The surface that this nanobody covers is a mixed one: greasy and aromatic side chains sit beside a strongly acidic stretch, mostly on strands, with a few loops at the edges. It belongs to a putative VirB7 lipoprotein of the type IV secretion system from Flavobacteriales. Every structure and every effect described here was computed, the effects from how a structure prediction model scored the interface; none was measured.

Target sequence: MKKILFLFVFILSLTSCSLEDDAPSFYYEILPIESVDMPEEFVLGETYTIYVSYYKPSGCYVFNDFYYDSELNQRTIAVINTVYPEQNCTQSATLEEVSFNFMVNSNGTYVFRFWQGEDENGNDLYYIVEIPVVE

Starting nanobody, numbered straight along the chain: QVKLQQSGGGLVQPGGSLRLSCAASESISTLSTLGWYRQAPGNQRELVATILDGRSINYADSVKGRFTISRDNAKNTVYLQMNNLEPGDTAVYYCNLHRMRISQGSVDYWGQGTQVTVSS

In silico complex, binder last:
Amino acid sequence: MKKILFLFVFILSLTSCSLEDDAPSFYYEILPIESVDMPEEFVLGETYTIYVSYYKPSGCYVFNDFYYDSELNQRTIAVINTVYPEQNCTQSATLEEVSFNFMVNSNGTYVFRFWQGEDENGNDLYYIVEIPVVE
Amino acid sequence: QVKLQQSGGGLVQPGGSLRLSCAASESISTLSTLGWYRQAPGNQRELVATILDGRSINYADSVKGRFTISRDNAKNTVYLQMNNLEPGDTAVYYCNLHRMRISQGSVDYWGQGTQVTVSS
Repeated sequence: MKKILFLFVFILSLTSCSLEDDAPSFYYEILPIESVDMPEEFVLGETYTIYVSYYKPSGCYVFNDFYYDSELNQRTIAVINTVYPEQNCTQSATLEEVSFNFMVNSNGTYVFRFWQGEDENGNDLYYIVEIPVVE
Repeated sequence: QVKLQQSGGGLVQPGGSLRLSCAASESISTLSTLGWYRQAPGNQRELVATILDGRSINYADSVKGRFTISRDNAKNTVYLQMNNLEPGDTAVYYCNLHRMRISQGSVDYWGQGTQVTVSS
């Protein structure tokens, strides 16, 4: 009765070959910002929630994170989505609003650059918002 | 008009390594997505890896841990380091530049293709 153990091991090896296929393919894409909701001024030491609106081109797009670059008082912002191109997705564009928190820790004027795509020459386009700091 | 010039590739034994390069003919925004796709005979073109800046990197599950995508913004070049190559990696590899143009929406540019063959 020693042949039963050999068959059991063979069955286990067959089941491992089919379990790791078909993870959905995806890639990251930045999308142009449609509009932002910014205050007219910042108060030093306060934290603000900054709301950003953009269009998702289809149901294949899911918000991932912000691109966020900081240099002195300049902030460059873009919206990153995860794109699942192999799924059956709605083909209608939808407006989405997302936000990030911003703590005001400098008394100089802040310059926000919100990315809005590229021009015909491949140069980045920005919506520029300058926000003074009081107190 | 941007052009993507690929280099690298060739014939390699299983377990070997290759590095693919793709250079753009003009300066490329750090906010553009660069990528590598591949197509084996009889198959559809499939995503291998994409990179947006230095943080947003994605790999197909079949190449995770073996392939590394990177970009050199000063040279407008994207690389694919391929290690522990398997016969299933045999394909024509294409680099891709994905742009978001304000007047046209998404625009893709493709390199000419580079053959990679993994054969014992």

In the starting model, CDR1 and CDR2 lay over the target's Phe26, Tyr27, Tyr28, Ile30, Tyr67 and Ile80. CDR3 ran along the acidic side, where the binder's Arg99 formed a salt bridge with the target's Glu118, and His98 hydrogen-bonded to Glu29.

Round 1 made two changes in CDR2, Leu52 to Tyr and Arg55 to Lys. Leu52 had nestled against the target's Ile30 and Ile80, while Arg55 only grazed Phe66, Tyr67 and Tyr68. The double variant came out far behind in the prediction, and the parent sequence was kept. The model gave no trustworthy placement for it, so its new contacts cannot be read. One plausible reason is that a bulky tyrosine, with its polar hydroxyl, suited the greasy spot poorly, but this pair cannot separate the two changes.

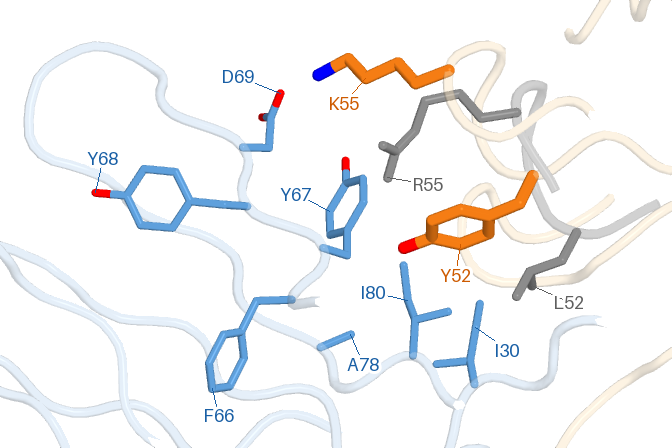
Leu52 to Tyr and Arg55 to Lys near the target's Ile30, Tyr67 and Ile80, with the old side chains gray, the new ones orange and the target's residues blue. The close-ups each come from a single predicted structure, whose polar contacts are dashed; the text goes by what most predictions agree on, which may be fewer bonds.

Round 2 changed Thr50 to Ile, also in CDR2, where the threonine had rested against the target's Tyr27. The variant was expected to be a much weaker binder, and the parent sequence stood. Again no reliable pose emerged. Isoleucine is larger than threonine and lacks its hydroxyl; either difference could have mattered.

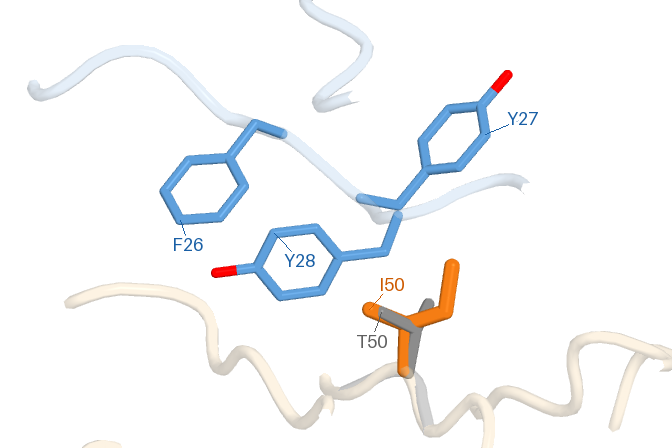
Thr50 to Ile near the target's Phe26, Tyr27 and Tyr28, with the variant laid onto the earlier design's pose.

Round 3 combined Arg55 to Tyr with Arg101 to Lys. Arg55 had made only slight contact; Arg101, in CDR3, lay against the target's Glu118 and Glu120 and hydrogen-bonded to the backbone of Asp119 and Glu120. In silico the variant performed about on par with the parent sequence, which was retained. Tyr55 found no lasting partner, Lys101 only brushed the acidic stretch, and Thr50 lost its contact with Tyr27. Perhaps the arginine's contacts, at the edge of the interface, had contributed little to the score.

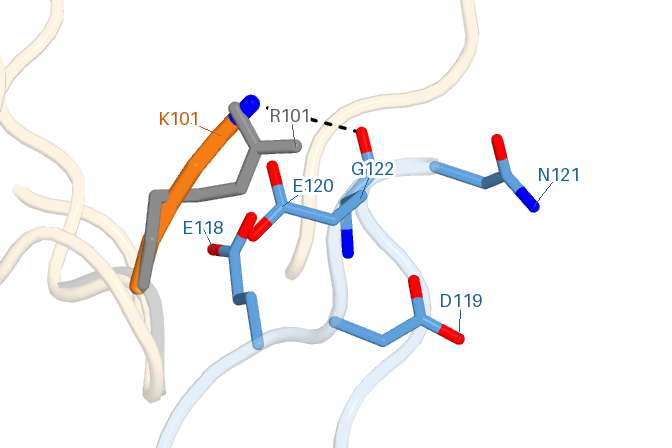
Arg101 to Lys near the target's Glu118, Asp119 and Glu120.

Round 4 changed Ser56 to His in CDR2, where the small serine had touched the target's Tyr28. This variant was superior by the score, and by a wide margin, so it became the new parent sequence. His56 lay against Tyr28 and Ile80 and hydrogen-bonded to Asn64. Nearby, the binder's Arg55 gained a salt bridge with Asp65, while Asp53 lost its firm contact with Tyr67. The likely reason is that histidine offers both a larger aromatic surface and a polar group, matching a spot with greasy and polar neighbors.

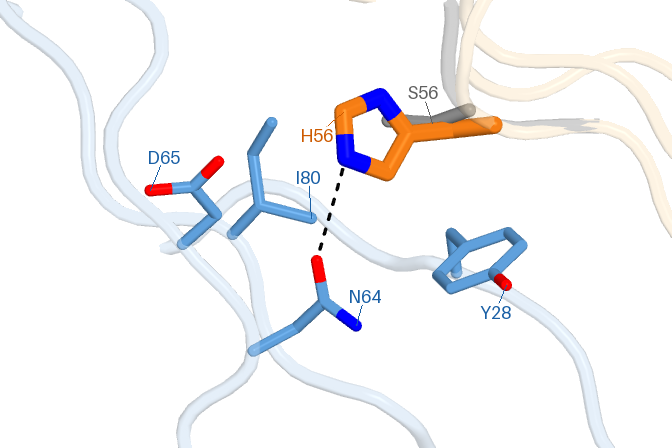
Ser56 to His near the target's Tyr28, Asn64, Asp65 and Ile80.

Round 5 changed Thr50 to Val and Asp53 to Val. Thr50 still sat on the target's Tyr27, and Asp53 now made only light contact with Tyr67. Together the changes were predicted to destabilize the complex severely, and the parent sequence was kept. No dependable pose was available to show new contacts. Valine is close to threonine in size, so loss of the hydroxyl could explain both this result and that of Ile50, although the change at Asp53 may share the blame.

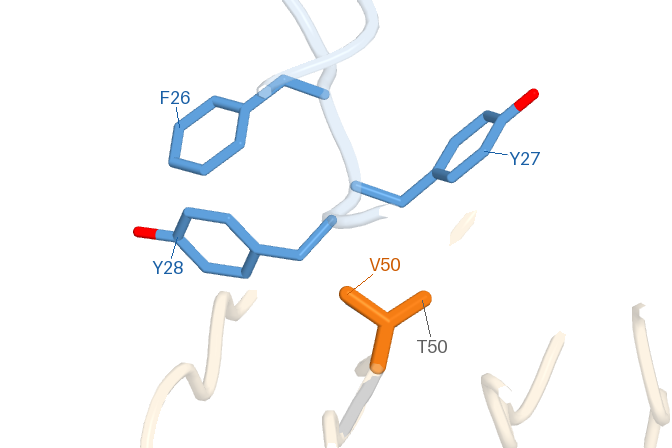
Thr50 to Val near the target's Phe26, Tyr27 and Tyr28, with the variant laid onto the earlier design's pose.

Round 6 paired Asn58 to His in CDR2 with Arg101 to Gln in CDR3. The side chain of Asn58 had hydrogen-bonded to the backbone of the target's Phe26 and lain against that residue; Arg101 had done the same with Glu120. The score barely separated the variant from the parent sequence, which stayed in place. His58 preserved the contacts with Phe26, while Gln101 kept only loose ones along Glu118, Asp119 and Glu120. It seems that a positive charge at position 101 was not essential, even beside acidic residues.

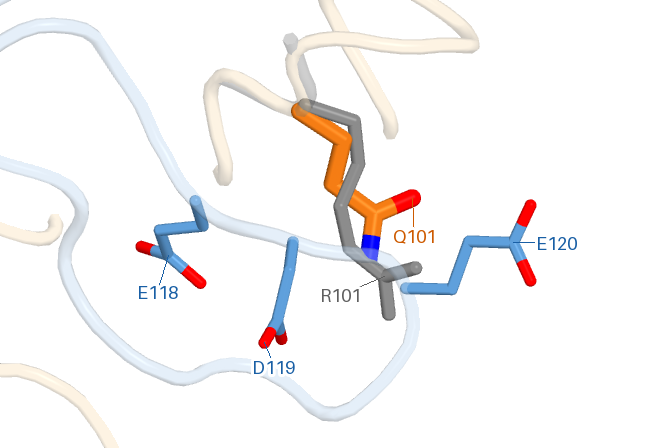
Arg101 to Gln near the target's Glu118, Asp119 and Glu120.

Round 7 changed Asp108 to His, near the end of CDR3, where the aspartate had no lasting contact with the target. The variant underperformed in silico, and the parent sequence remained. His108 did not reach the target either, but the binder's His98 lost its hydrogen bond to Glu29. The effect was probably indirect, though the contacts do not show how it arose.

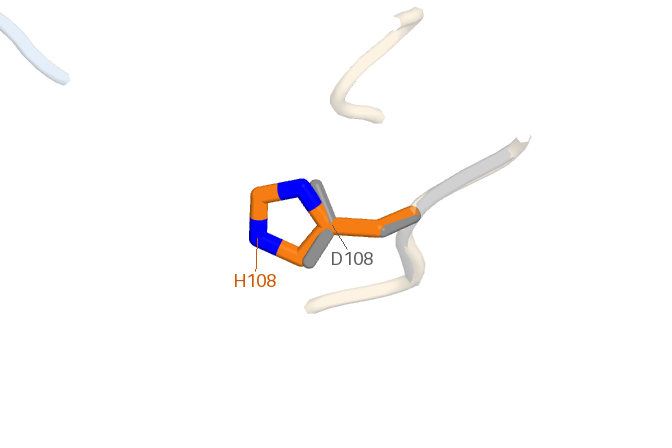
Asp108 to His, with the old binder laid onto the new pose and no target residue close enough to draw.

Round 8 changed Arg55 to Lys on its own. In this parent sequence, Arg55 formed a salt bridge with the target's Asp65. The variant was predicted to bind about as well as its parent, which was not replaced. Lys55 kept the positive charge but held no steady contact, so the salt bridge appears to have added little to the score.

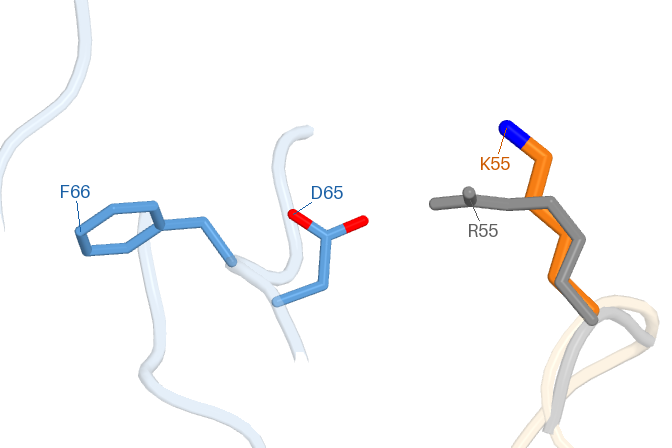
Arg55 to Lys near the target's Asp65 and Phe66.

Round 9 returned to Arg101, this time changing it to Met. The arginine had lain against the target's Glu120 and hydrogen-bonded to its backbone. The prediction placed the variant level with the parent sequence, which was kept. Met101 still touched Glu120 but, having no polar group to offer, lost the hydrogen bond; that bond was apparently dispensable.

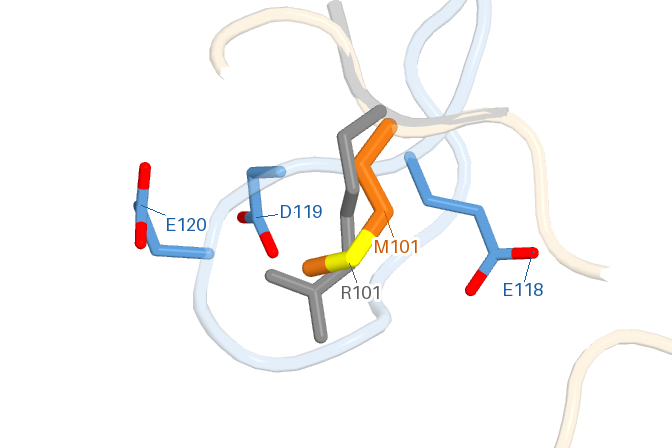
Arg101 to Met near the target's Glu118, Asp119 and Glu120.

Round 10 made two changes in CDR3, Met100 to Arg and Ile102 to Tyr. Met100 had touched the target's Glu29, Pro32 and Trp115, and Ile102 had covered Leu125; the backbones of both residues hydrogen-bonded to the backbone of Glu118. The pair was predicted to stabilize the complex, a plain gain, and became the new parent sequence. Arg100 formed a salt bridge with Glu29, hydrogen-bonded to Tyr61 and lay against Leu31, Pro32 and Trp115. Tyr102 covered Gln116 and Leu125, and both backbone links to Glu118 survived. Arg55, however, lost its salt bridge with Asp65. Opposite charges at Arg100 and Glu29 offer a sensible reason, but the changes were made together and the credit cannot be divided.

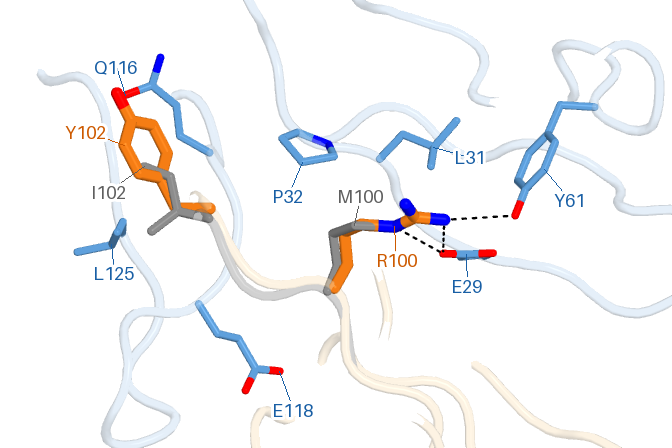
Met100 to Arg and Ile102 to Tyr near the target's Glu29, Tyr61, Gln116, Glu118 and Leu125.

Round 11 changed Tyr102 to Thr and Ser106 to Asp. Tyr102 had the contacts just described, and Ser106 only skimmed the target's Glu29. The variant was neither clearly stronger nor clearly weaker by the score, and the parent sequence was retained. Thr102 made just a light touch on Pro32, and Asp106 put a like charge near Glu29. The backbone hydrogen bond to Glu118 passed from Arg100 to Arg101, which may have offset some of the loss.

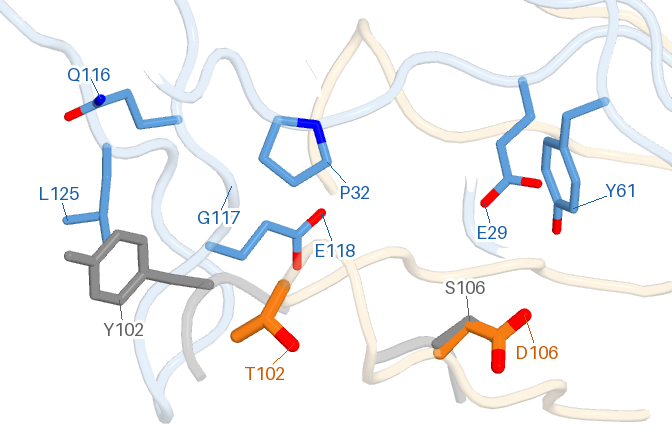
Tyr102 to Thr and Ser106 to Asp near the target's Glu29, Pro32, Gln116, Glu118 and Leu125.

Round 12 tried Asp108 to His again, now in the newer parent sequence, where Asp108 still had no steady contact with the target. The variant was inferior by the score and was not carried forward. His108 remained out of reach; Arg100 lost its contact with Leu31, while Arg55 regained its salt bridge with Asp65 and His98 settled against Tyr27. These mixed shifts do not explain the result.

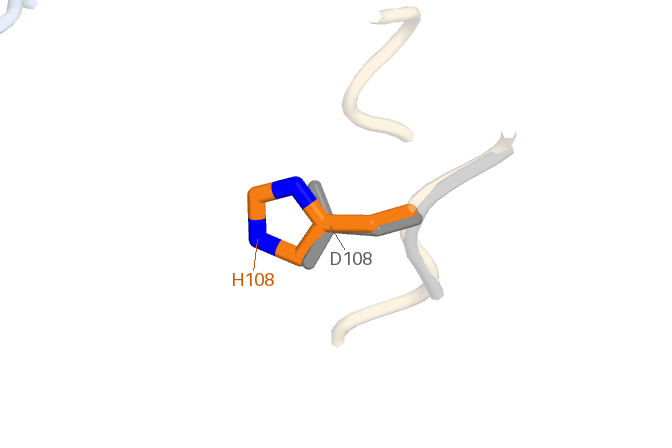
Asp108 to His in the newer parent sequence, with no target residue close enough to draw.

Round 13 changed Leu52 to Ile. The leucine had been in contact with the target's Tyr28, Ile30 and Ile80. The variant was expected to be a weaker binder, and the parent sequence stood. Ile52 kept Tyr28 and Ile80 but exchanged Ile30 for Glu29, even as Arg55 regained its bond with Asp65. Since the two side chains are equally greasy, the difference in shape is the likelier cause.

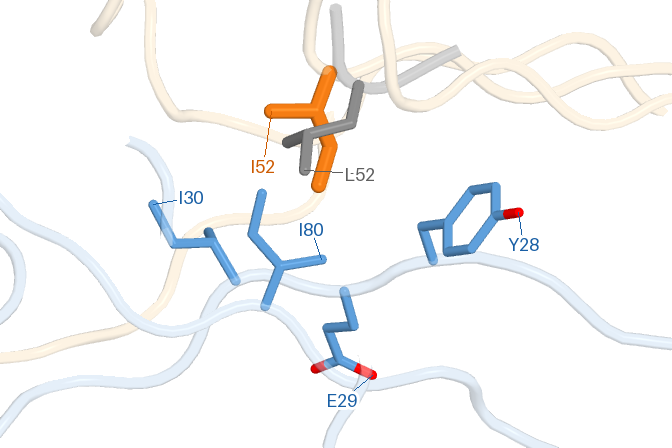
Leu52 to Ile near the target's Tyr28, Glu29, Ile30 and Ile80.

Round 14 changed Ser106 to Ala, removing a hydroxyl from a residue that only skimmed the target's Glu29. The prediction showed no meaningful difference, and the parent sequence was kept. Ala106 made the same slight contact, so the hydroxyl seems to have done little there.

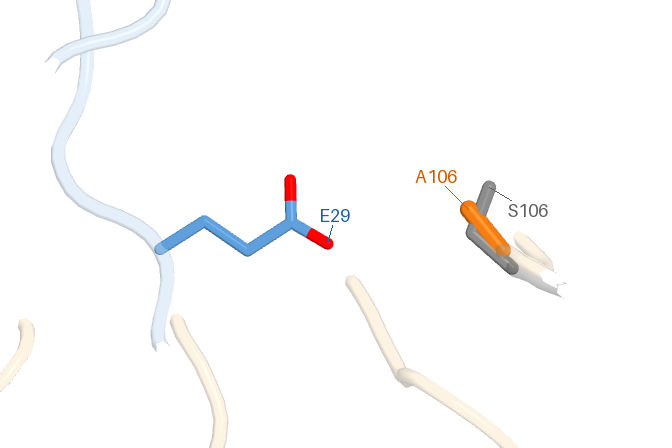
Ser106 to Ala near the target's Glu29.

Round 15 changed Thr30 to Ser in CDR1, at a position without steady contact with the target. The variant came out even with the parent sequence, which was not replaced. Ser30 touched nothing lasting, although the neighboring Ser32 gained a hydrogen bond to Glu118. A small polar residue had replaced another, facing no partner, so little change was unsurprising.

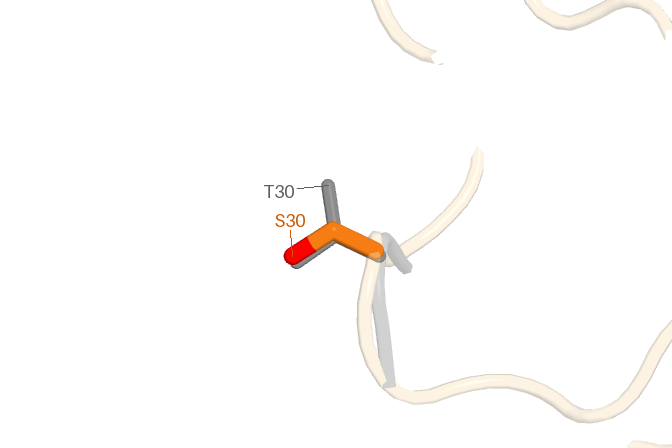
Thr30 to Ser, with no target residue close enough to draw.

The best design overall was therefore the one from round 10, carrying Ser56 to His, Met100 to Arg and Ile102 to Tyr. It was predicted to be a far stronger binder than the starting nanobody, though whether it binds at all is unknown.

Final nanobody: QVKLQQSGGGLVQPGGSLRLSCAASESISTLSTLGWYRQAPGNQRELVATILDGRHINYADSVKGRFTISRDNAKNTVYLQMNNLEPGDTAVYYCNLHRRRYSQGSVDYWGQGTQVTVSS

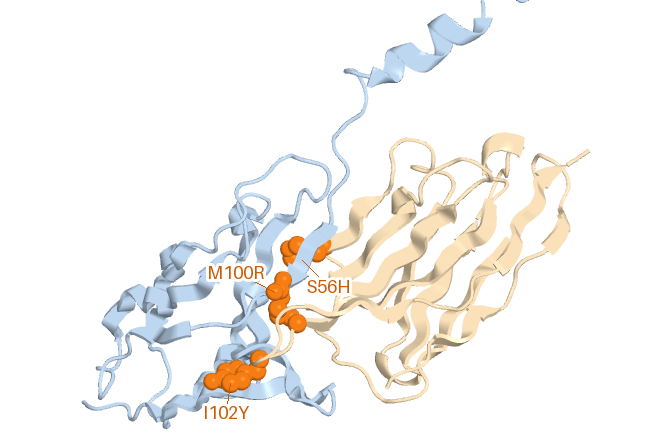
The whole final complex, with the target pale blue, the binder pale orange and the side chains that differ from the start shown as orange spheres.

For this target, the predictions favor a CDR2 that fits closely over the strands. Position 52 wants leucine against Ile30 and Ile80: isoleucine fell behind, and tyrosine did so in a pair. Position 50 favors threonine beside Tyr27, and greasy, branched replacements are best avoided, though valine was tested only alongside another change. Position 56 rewards an aromatic side chain that can also hydrogen-bond, as histidine did with Asn64.

In CDR3, an arginine at position 100 suits the acidic Glu29 and nearby Tyr61, but its benefit was never separated from that of Tyr102. Tyrosine at 102 may not be essential, since threonine there, paired with another change, held level. Positions 55 and 101 tolerated several side chains, so contacts with Asp65 or Glu120 are weak grounds for choosing a residue. Asp108 is better left alone: histidine there cost something in both parent sequences, despite never touching the target. Leu31, Thr33, His98 and Arg99 also line the modelled interface, but they were never varied, so their importance remains an inference from their contacts.